The site to be covered on this rhodanese-related sulfurtransferase from Aerococcaceae mixes two kinds of chemistry. Its helices expose hydrophobic and aromatic side chains among lysines, arginines and polar amides, so a binder has to bury greasy surface without stranding the charged groups beside it.

Target sequence: MEATISIQELYQKTQEGPLNIIDVRSKEEYGEGHIPGSKNLPLNELPKKYTTLSPHEDYYLVCHSSGRSKRAYQFLSKMNYNVTYATTGVPSWPGSLATD

Starting binder, a 78-residue minibinder: NSNLSPRERRERLIYRYMLGAAEFIREVLQDPEIPEYLKRPMREFLRLVEAGGDPEELLKFGERIIKDVFDWMDRQGQ

The predicted pose of the binder on its target:
Amino acid sequence: MEATISIQELYQKTQEGPLNIIDVRSKEEYGEGHIPGSKNLPLNELPKKYTTLSPHEDYYLVCHSSGRSKRAYQFLSKMNYNVTYATTGVPSWPGSLATD
Amino acid sequence: NSNLSPRERRERLIYRYMLGAAEFIREVLQDPEIPEYLKRPMREFLRLVEAGGDPEELLKFGERIIKDVFDWMDRQGQ
Repeated sequence: MEATISIQELYQKTQEGPLNIIDVRSKEEYGEGHIPGSKNLPLNELPKKYTTLSPHEDYYLVCHSSGRSKRAYQFLSKMNYNVTYATTGVPSWPGSLATD
Repeated sequence: NSNLSPRERRERLIYRYMLGAAEFIREVLQDPEIPEYLKRPMREFLRLVEAGGDPEELLKFGERIIKDVFDWMDRQGQ
């Protein structure tokens, strides 16, 4: 079974303490508005840059909807990272979004 | 493992990481939406992994293949 989370559940978790949220959208999309405290790691950079993540941390993956984050989840899971992906995307975030 | 040179240790580490890429690629190959021109190199990659190909070359090949499918996904707007 895939490890998934709703955007609403993710939002509640951020209210309980800091989380490692990775936004796999493009740099441009991230700059237009993103979940506060999230880091941008565009999907097409992931094959080379995934080693910047720690295999001992838990990561939550988000994108515009769920397609890119699901693929990132599949890739990172096979590389033995601890990942969960959101079933909806950044537009569904109930809080304020940050900008650059 | 303690008897391996630093080069041999690195090769084994890269090869283990490449097996994760192979598992991911097997999953992607099952998706009918992925164009055939992206799948052909994926099948060749899997053949070379099974044959025990050079870990450094397989790493570069796998990275290119996976980047190409991710670039294709970005163009689909998902």

Every structure and outcome described here is computed, and none is measured.

At the start, the binder's first helix lays Phe24 against target Gln74, Phe75 and Lys78, while its Glu27 forms a salt bridge with that lysine. Its third helix sets Ile66 and Phe70 against target Pro47 and Phe75. All mutations are in the binder, and each design is built from, and compared with, the running best.

## Design 1: Y15E and M73A

Predicted binding is improved. Met73, on the binder's third helix, lies against target Leu43 and Arg71, which the smaller alanine only grazes. Binder Glu33 gains a salt bridge to Arg71, perhaps because the arginine has more room, although binder Asp71 loses its hydrogen bond to target Asn44. Position 15 makes no lasting contact as either residue, but the credit cannot be divided. Both mutations are carried forward.

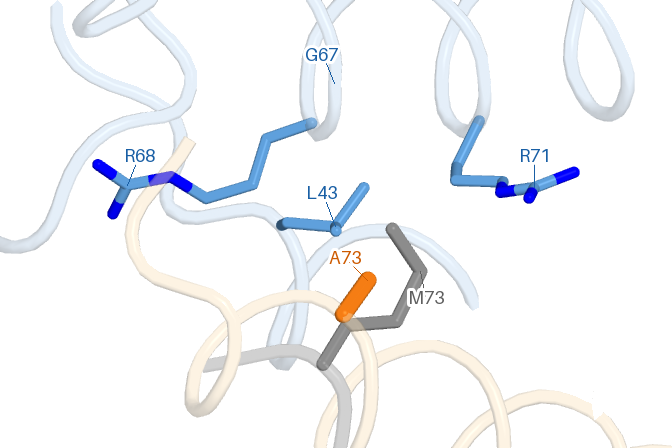
M73A beside target Leu43, Arg68 and Arg71, with the old side chain in gray, the new one in orange and target residues in blue. Throughout, dashed lines are the polar contacts of just the one model drawn; a bond that most other predictions lack is treated as absent in the text.

## Design 2: E27L and E33D

This pair is expected to reduce affinity sharply, and no reliable complex emerges. Leucine cannot reproduce the bonds from binder Glu27 to target Lys78 and Gln74. In the binder's loop, the shorter Asp33 may fall short of target Arg71. Either change could be responsible.

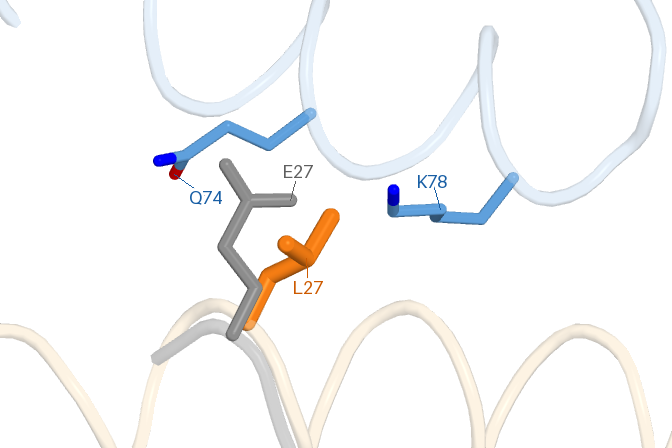
E27L overlaid on the earlier pose, with target Gln74 and Lys78.

## Design 3: A21Y, V28Y and D31F

The three aromatics bring a predicted gain. On the binder's first helix, Ala21 and Val28 hardly reach the target. Tyr21 now contacts target Tyr50, Phe75 and Met79 and hydrogen-bonds to Tyr50, while Tyr28 hydrogen-bonds to target Arg71 and Gln74. Tyrosine plausibly suits such mixed surfaces because it offers both a ring and a hydroxyl.

In the binder's loop, Phe31 gives up the aspartate's salt bridge to target Arg71, while binder Asp71 regains its bond to target Asn44. This becomes the running best.

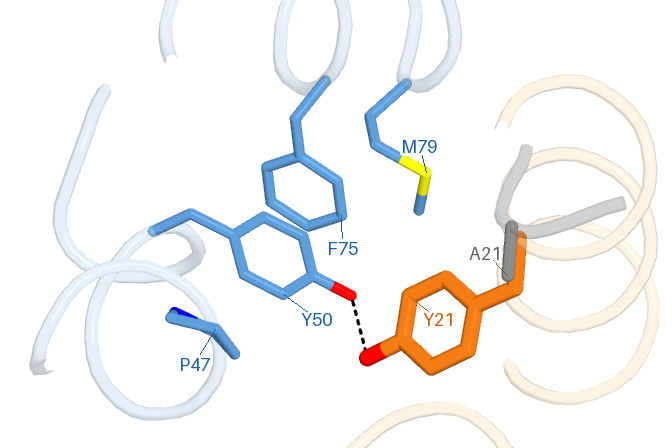
A21Y with target Pro47, Tyr50, Phe75 and Met79.

## Design 4: Y21R and F70H

A large predicted loss follows, with no dependable binding mode. Binder Phe70 spans target Leu43, Asn44, Leu46, Pro47, Arg71 and Phe75, a largely hydrophobic patch that probably suits the smaller, more polar histidine less well. Arg21 also brings charge to where the tyrosine meets target Phe75 and Met79.

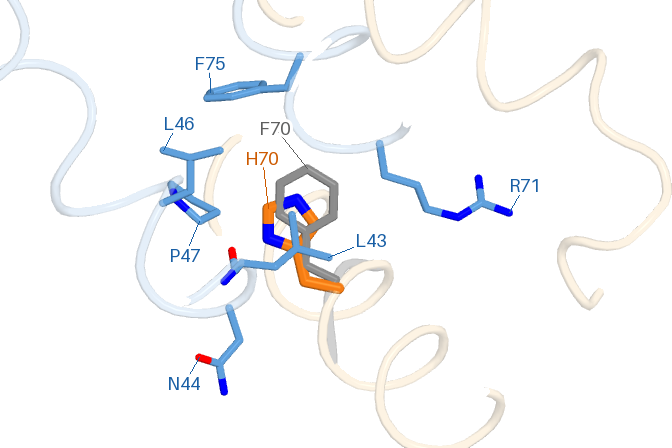
F70H overlaid on the earlier pose, with target Leu43, Pro47, Phe75 and their neighbors.

## Design 5: E27A and D71Y

These mutations are predicted to be severely damaging, and the binder cannot be placed with confidence. Ala27 has no charge to offer target Lys78, and a bulky tyrosine replaces the aspartate that hydrogen-bonds to target Asn44. Two polar links are disturbed at once, so neither can be singled out.

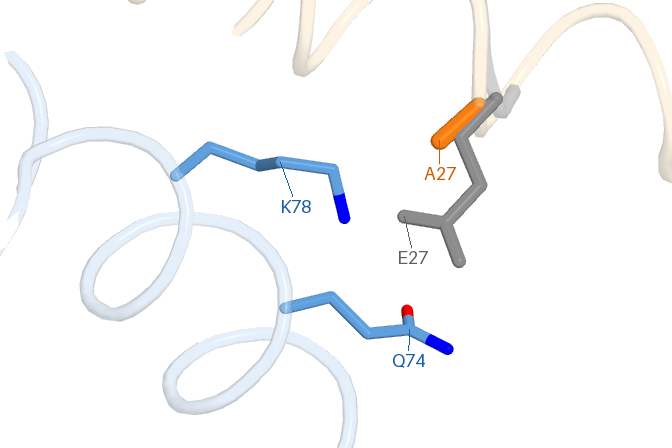
E27A overlaid on the earlier pose, with target Gln74 and Lys78.

## Design 6: E15Y, Y17R and K39R

Predicted binding is essentially unchanged. On the binder's first helix, Arg17 keeps the tyrosine's contacts with target Thr51 and Met79 but loses Tyr50. Its long aliphatic stem may partly stand in for the ring. Binder positions 15 and 39 stay clear of the target, and the running best stands.

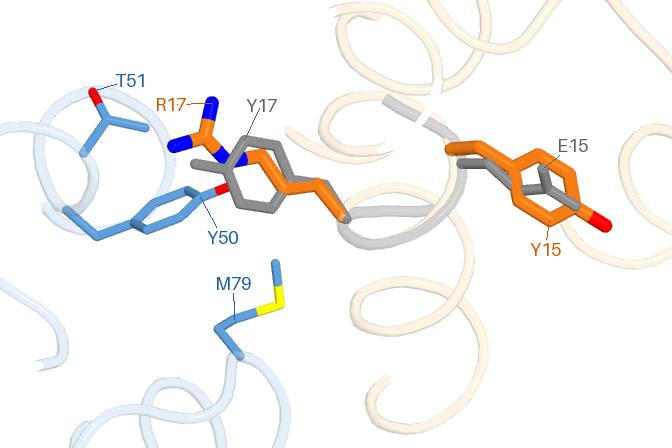
Y17R and E15Y, with target Tyr50, Thr51 and Met79.

## Design 7: Y17G and Y21V

Removing both rings is predicted to be tolerated. Binder Gly17 only brushes target Met79, and Val21 retains just that methionine as a partner. Binder Glu63 picks up a hydrogen bond to target Tyr50, which may offset the one lost from Tyr21. Neither ring seems indispensable here, but the mutations are not kept.

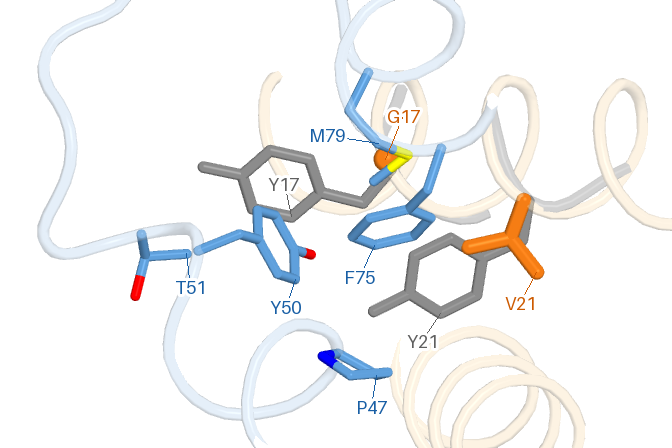
Y21V and Y17G, with target Tyr50, Thr51, Phe75 and Met79.

## Design 8: F24L and Q78I

Predicted binding is greatly reduced, leaving no trustworthy arrangement. Leucine is hydrophobic but lacks the flat face that binder Phe24 presents to target Gln74, Phe75 and Lys78. Gln78, at the binder's tail, bonds to target Ser65 through backbone. That bond disappears without apparent cost in designs 6 and 7, which casts more suspicion on F24L.

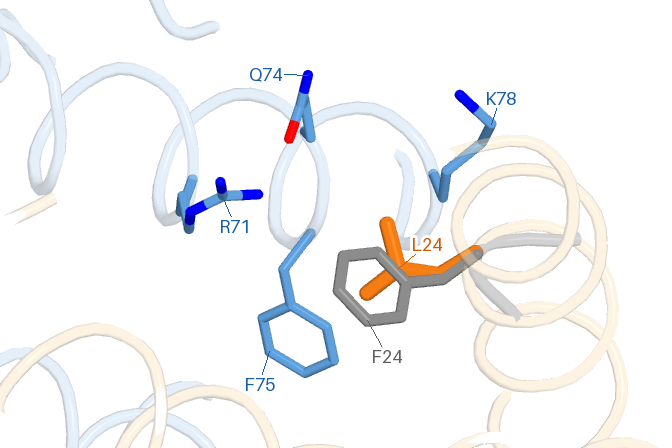
F24L overlaid on the earlier pose, with target Gln74, Phe75 and Lys78.

## Design 9: Y21F, I34L and D71P

The combination is predicted to impair binding severely, and its placement is uncertain. Phe21 lacks the hydroxyl that bonds to target Tyr50, but so does the tolerated valine. Binder loop residue Ile34 only skims target Arg71. Proline is the likelier culprit, since it removes the side chain that bonds to target Asn44 and may distort the binder's third helix.

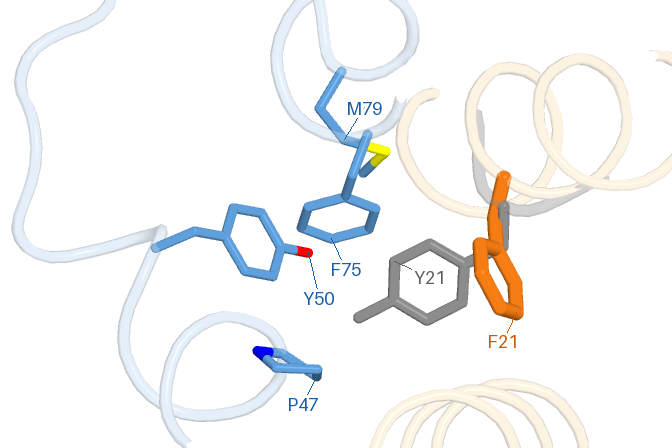
Y21F overlaid on the earlier pose, with target Pro47, Tyr50, Phe75 and Met79.

## Design 10: F24Y and E27Q

These conservative mutations produce a large predicted loss. Binder Tyr24 touches the same three target residues as the phenylalanine, but neutral Gln27 loses the salt bridge to target Lys78. Binder Tyr21 and Tyr28 also lose their hydrogen bonds to target Tyr50 and Gln74, respectively. The missing charge, the added hydroxyl or both may unsettle the first helix.

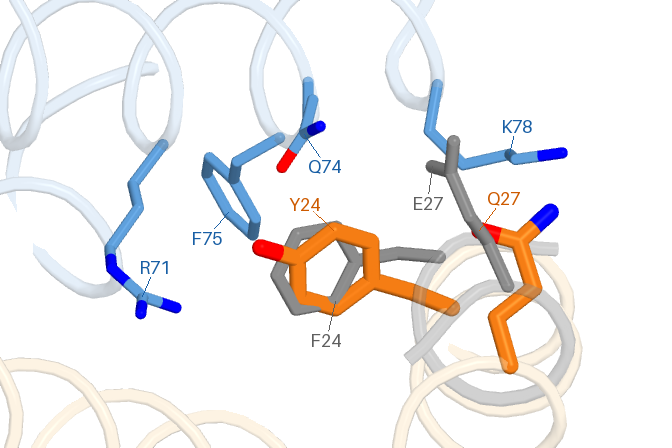
F24Y and E27Q, with target Arg71, Gln74, Phe75 and Lys78.

## Design 11: F24D, E27Q and Y28W

Affinity is expected to fall steeply, and no convincing complex forms. Asp24 puts a charge where a ring rests on target Phe75, Gln27 again removes the partner of target Lys78, and Trp28 lacks the hydroxyl suited to target Arg71 and Gln74. A negative charge at position 24 does not rescue this combination.

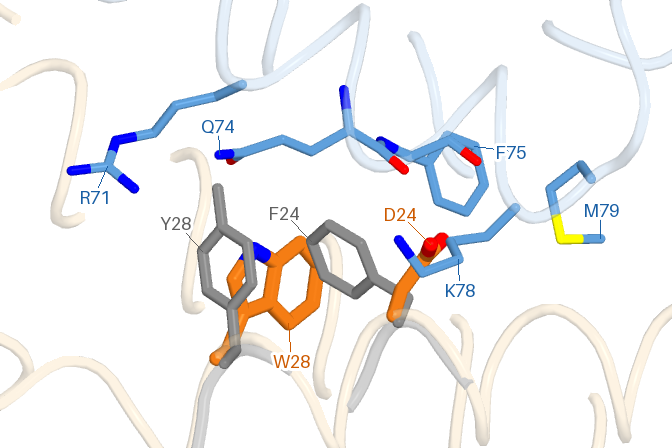
F24D and Y28W overlaid on the earlier pose, with target Arg71, Gln74, Phe75 and Lys78.

## Design 12: Y21A and D74M

This pair is predicted to be advantageous. Asp74, on the binder's third helix, makes only glancing contacts, whereas methionine settles against target Ser26, Leu43 and Asn44. A flexible, nonpolar chain plausibly fits better beside the leucine.

Restoring Ala21 gives up the ring's contacts, but binder Glu63 now hydrogen-bonds to target Tyr50, and binder Tyr17 to target Tyr81. Either mutation may contribute, and both enter the running best.

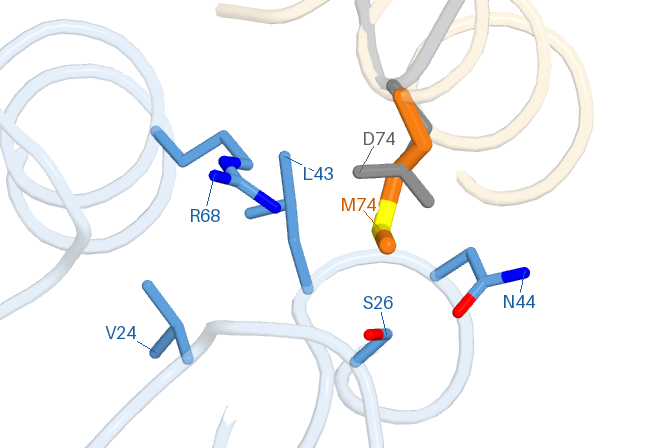
D74M with target Ser26, Leu43, Asn44 and Arg68.

## Design 13: Y17A and E33N

Here predicted binding is strongly reduced. Binder Ala17 loses target Tyr50, Thr51 and Tyr81 and scarcely reaches Met79. Asn33 loses a marginal contact with target Arg71, and binder Tyr28 comes away from target Gln74. Glycine at position 17 is tolerated in design 7, so either the changed background or E33N may matter. The contacts do not settle which.

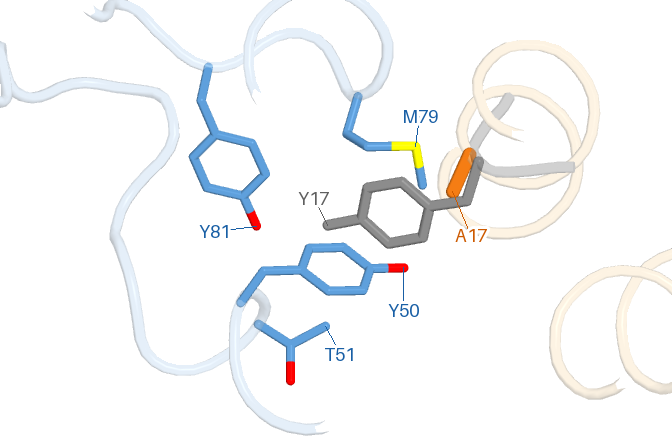
Y17A with target Tyr50, Thr51, Met79 and Tyr81.

## Design 14: Y17F and M74I

The prediction is neutral. Binder Phe17 still covers target Tyr50, Thr51 and Met79, suggesting that the hydrogen bond to target Tyr81 is dispensable. Ile74 loses target Ser26 but keeps Leu43 and Asn44. The running best stays as it is.

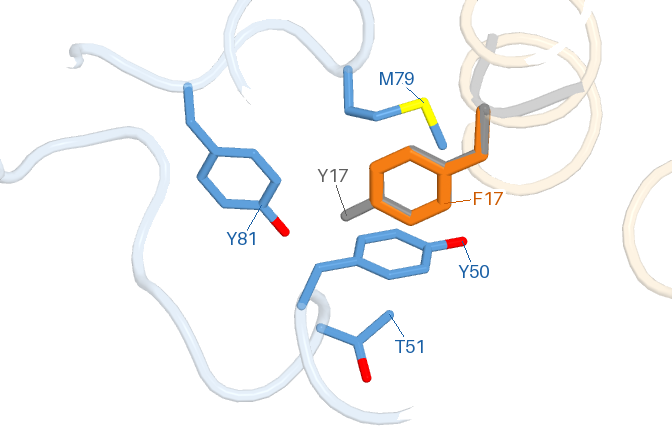
Y17F with target Tyr50, Thr51, Met79 and Tyr81.

## Design 15: E23D and E27R

Both together are expected to reduce affinity drastically, with no credible docking. Binder Glu23 and Glu27 both meet target Lys78. Shortening one and reversing the other's charge probably turns attraction into repulsion.

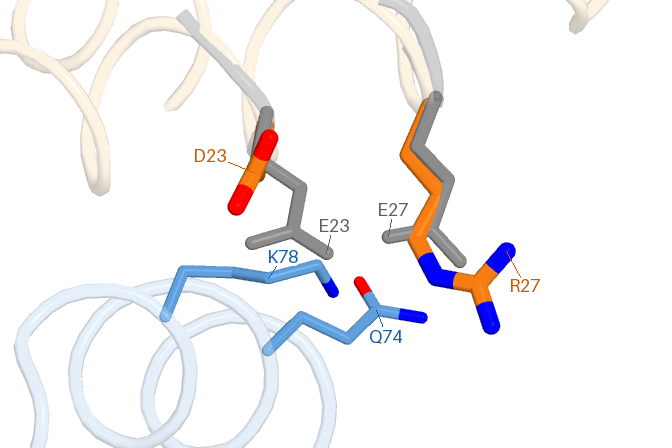
E27R and E23D overlaid on the earlier pose, with target Gln74 and Lys78.

## Design 16: D71S and A73E

The result is a predicted loss. Binder Glu73 gains a salt bridge with target Arg71, but Ser71 loses the hydrogen bond to target Asn44, and binder Tyr28 separates from target Gln74. The new ion pair apparently does not repay what is lost.

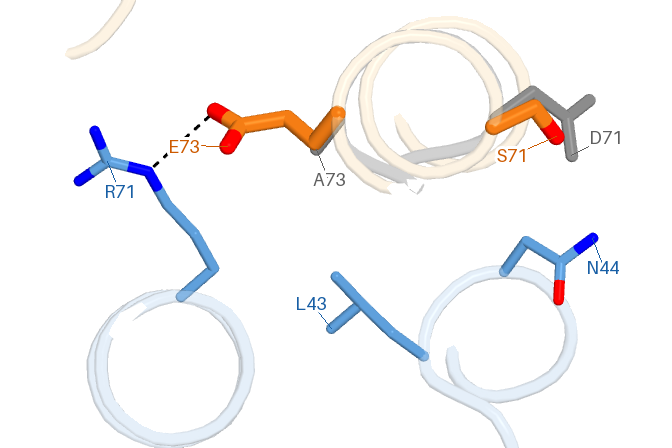
A73E and D71S, with target Leu43, Asn44 and Arg71.

## Design 17: E63M and K67E

These third-helix mutations leave predicted binding about the same. Met63 trades the hydrogen bond to target Tyr50 for packing against target Pro47, Tyr50 and Phe75. Glu67 forms a salt bridge with target Lys48, replacing a contact between two lysines. The contacts do not explain the lack of gain, and neither mutation is kept.

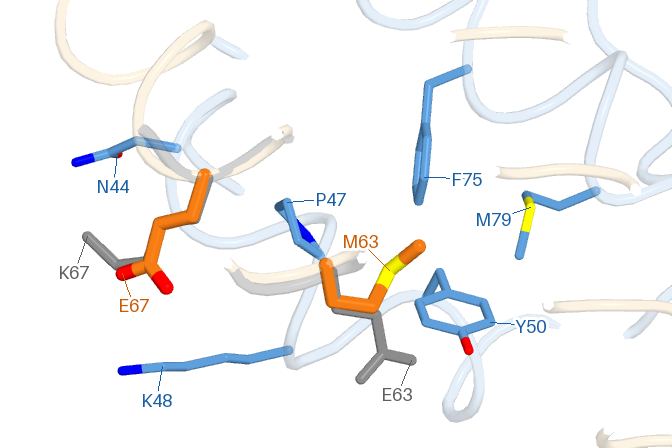
E63M and K67E, with target Pro47, Lys48, Tyr50 and Phe75.

## Design 18: F24Y and E27T

Binding is predicted to be badly impaired, and the pose is unreliable. As in design 10, a hydroxyl is added to the ring beside target Phe75 while target Lys78 loses its salt bridge. Short, uncharged threonine is an unlikely substitute for glutamate.

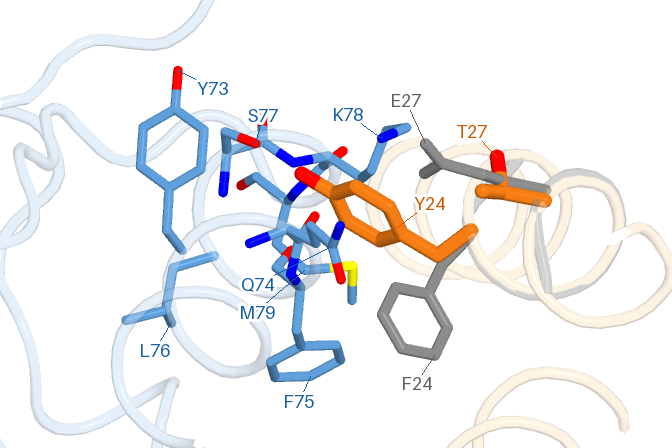
F24Y and E27T overlaid on the earlier pose, with target Gln74, Phe75 and Lys78.

## Design 19: Y17V and F24Y

A large loss is predicted, without a well-defined complex. Binder Glu27 is intact this time, which strengthens the suspicion that Tyr24 fits poorly beside target Phe75. However, Val17 also removes the ring that covers target Tyr50 and Met79, so the cause remains open.

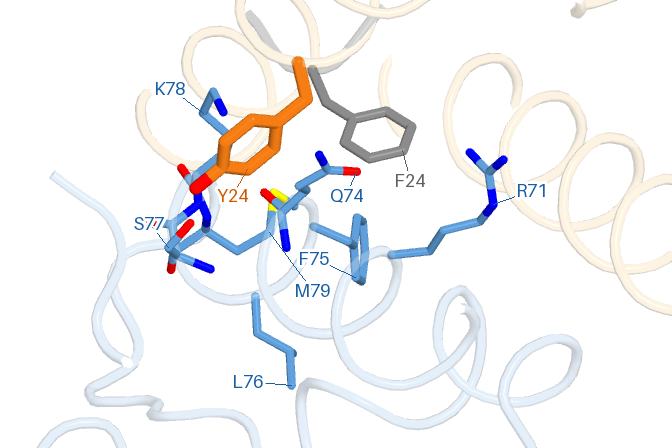
F24Y overlaid on the earlier pose, with target Gln74, Phe75, Lys78 and Met79.

## What the target wants

Design 12 is the best overall, with a confidently modelled interface and predicted binding far better than at the start. It carries Y15E, V28Y, D31F, M73A and D74M.

Final sequence: NSNLSPRERRERLIERYMLGAAEFIREYLQFPEIPEYLKRPMREFLRLVEAGGDPEELLKFGERIIKDVFDWAMRQGQ

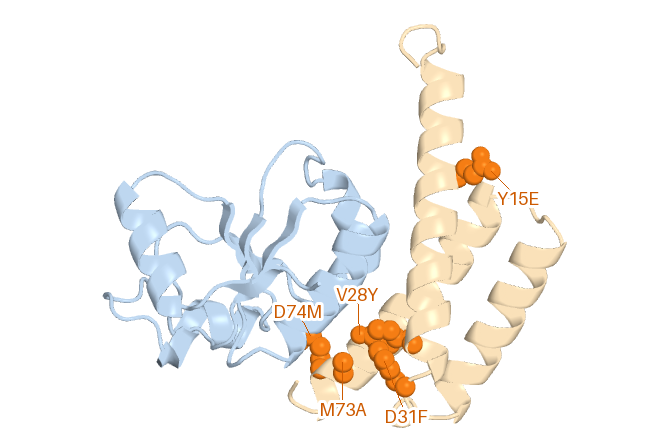
The final complex, with the target in pale blue, the binder in pale orange and side chains that differ from the start as orange spheres.

Because mutations are always combined, preferences at single positions are inferences. The predictions favor phenylalanines at binder positions 24 and 70, both against target Phe75, with glutamate at 27 facing target Lys78 and aspartate at 71 facing target Asn44. Every design that replaces one of these fares worse.

Around that core, they favor binder Tyr28 reaching target Arg71 and Gln74, a small residue at 73, and methionine or isoleucine at 74 against target Leu43. Tyrosine or phenylalanine is the safer choice at binder position 17, while 21 can be small and 63 can be acidic or hydrophobic.

The predictions argue against polar replacements for the two central rings, removing or reversing the charge at 27, proline in the third helix, and giving up an established polar link to add a salt bridge elsewhere.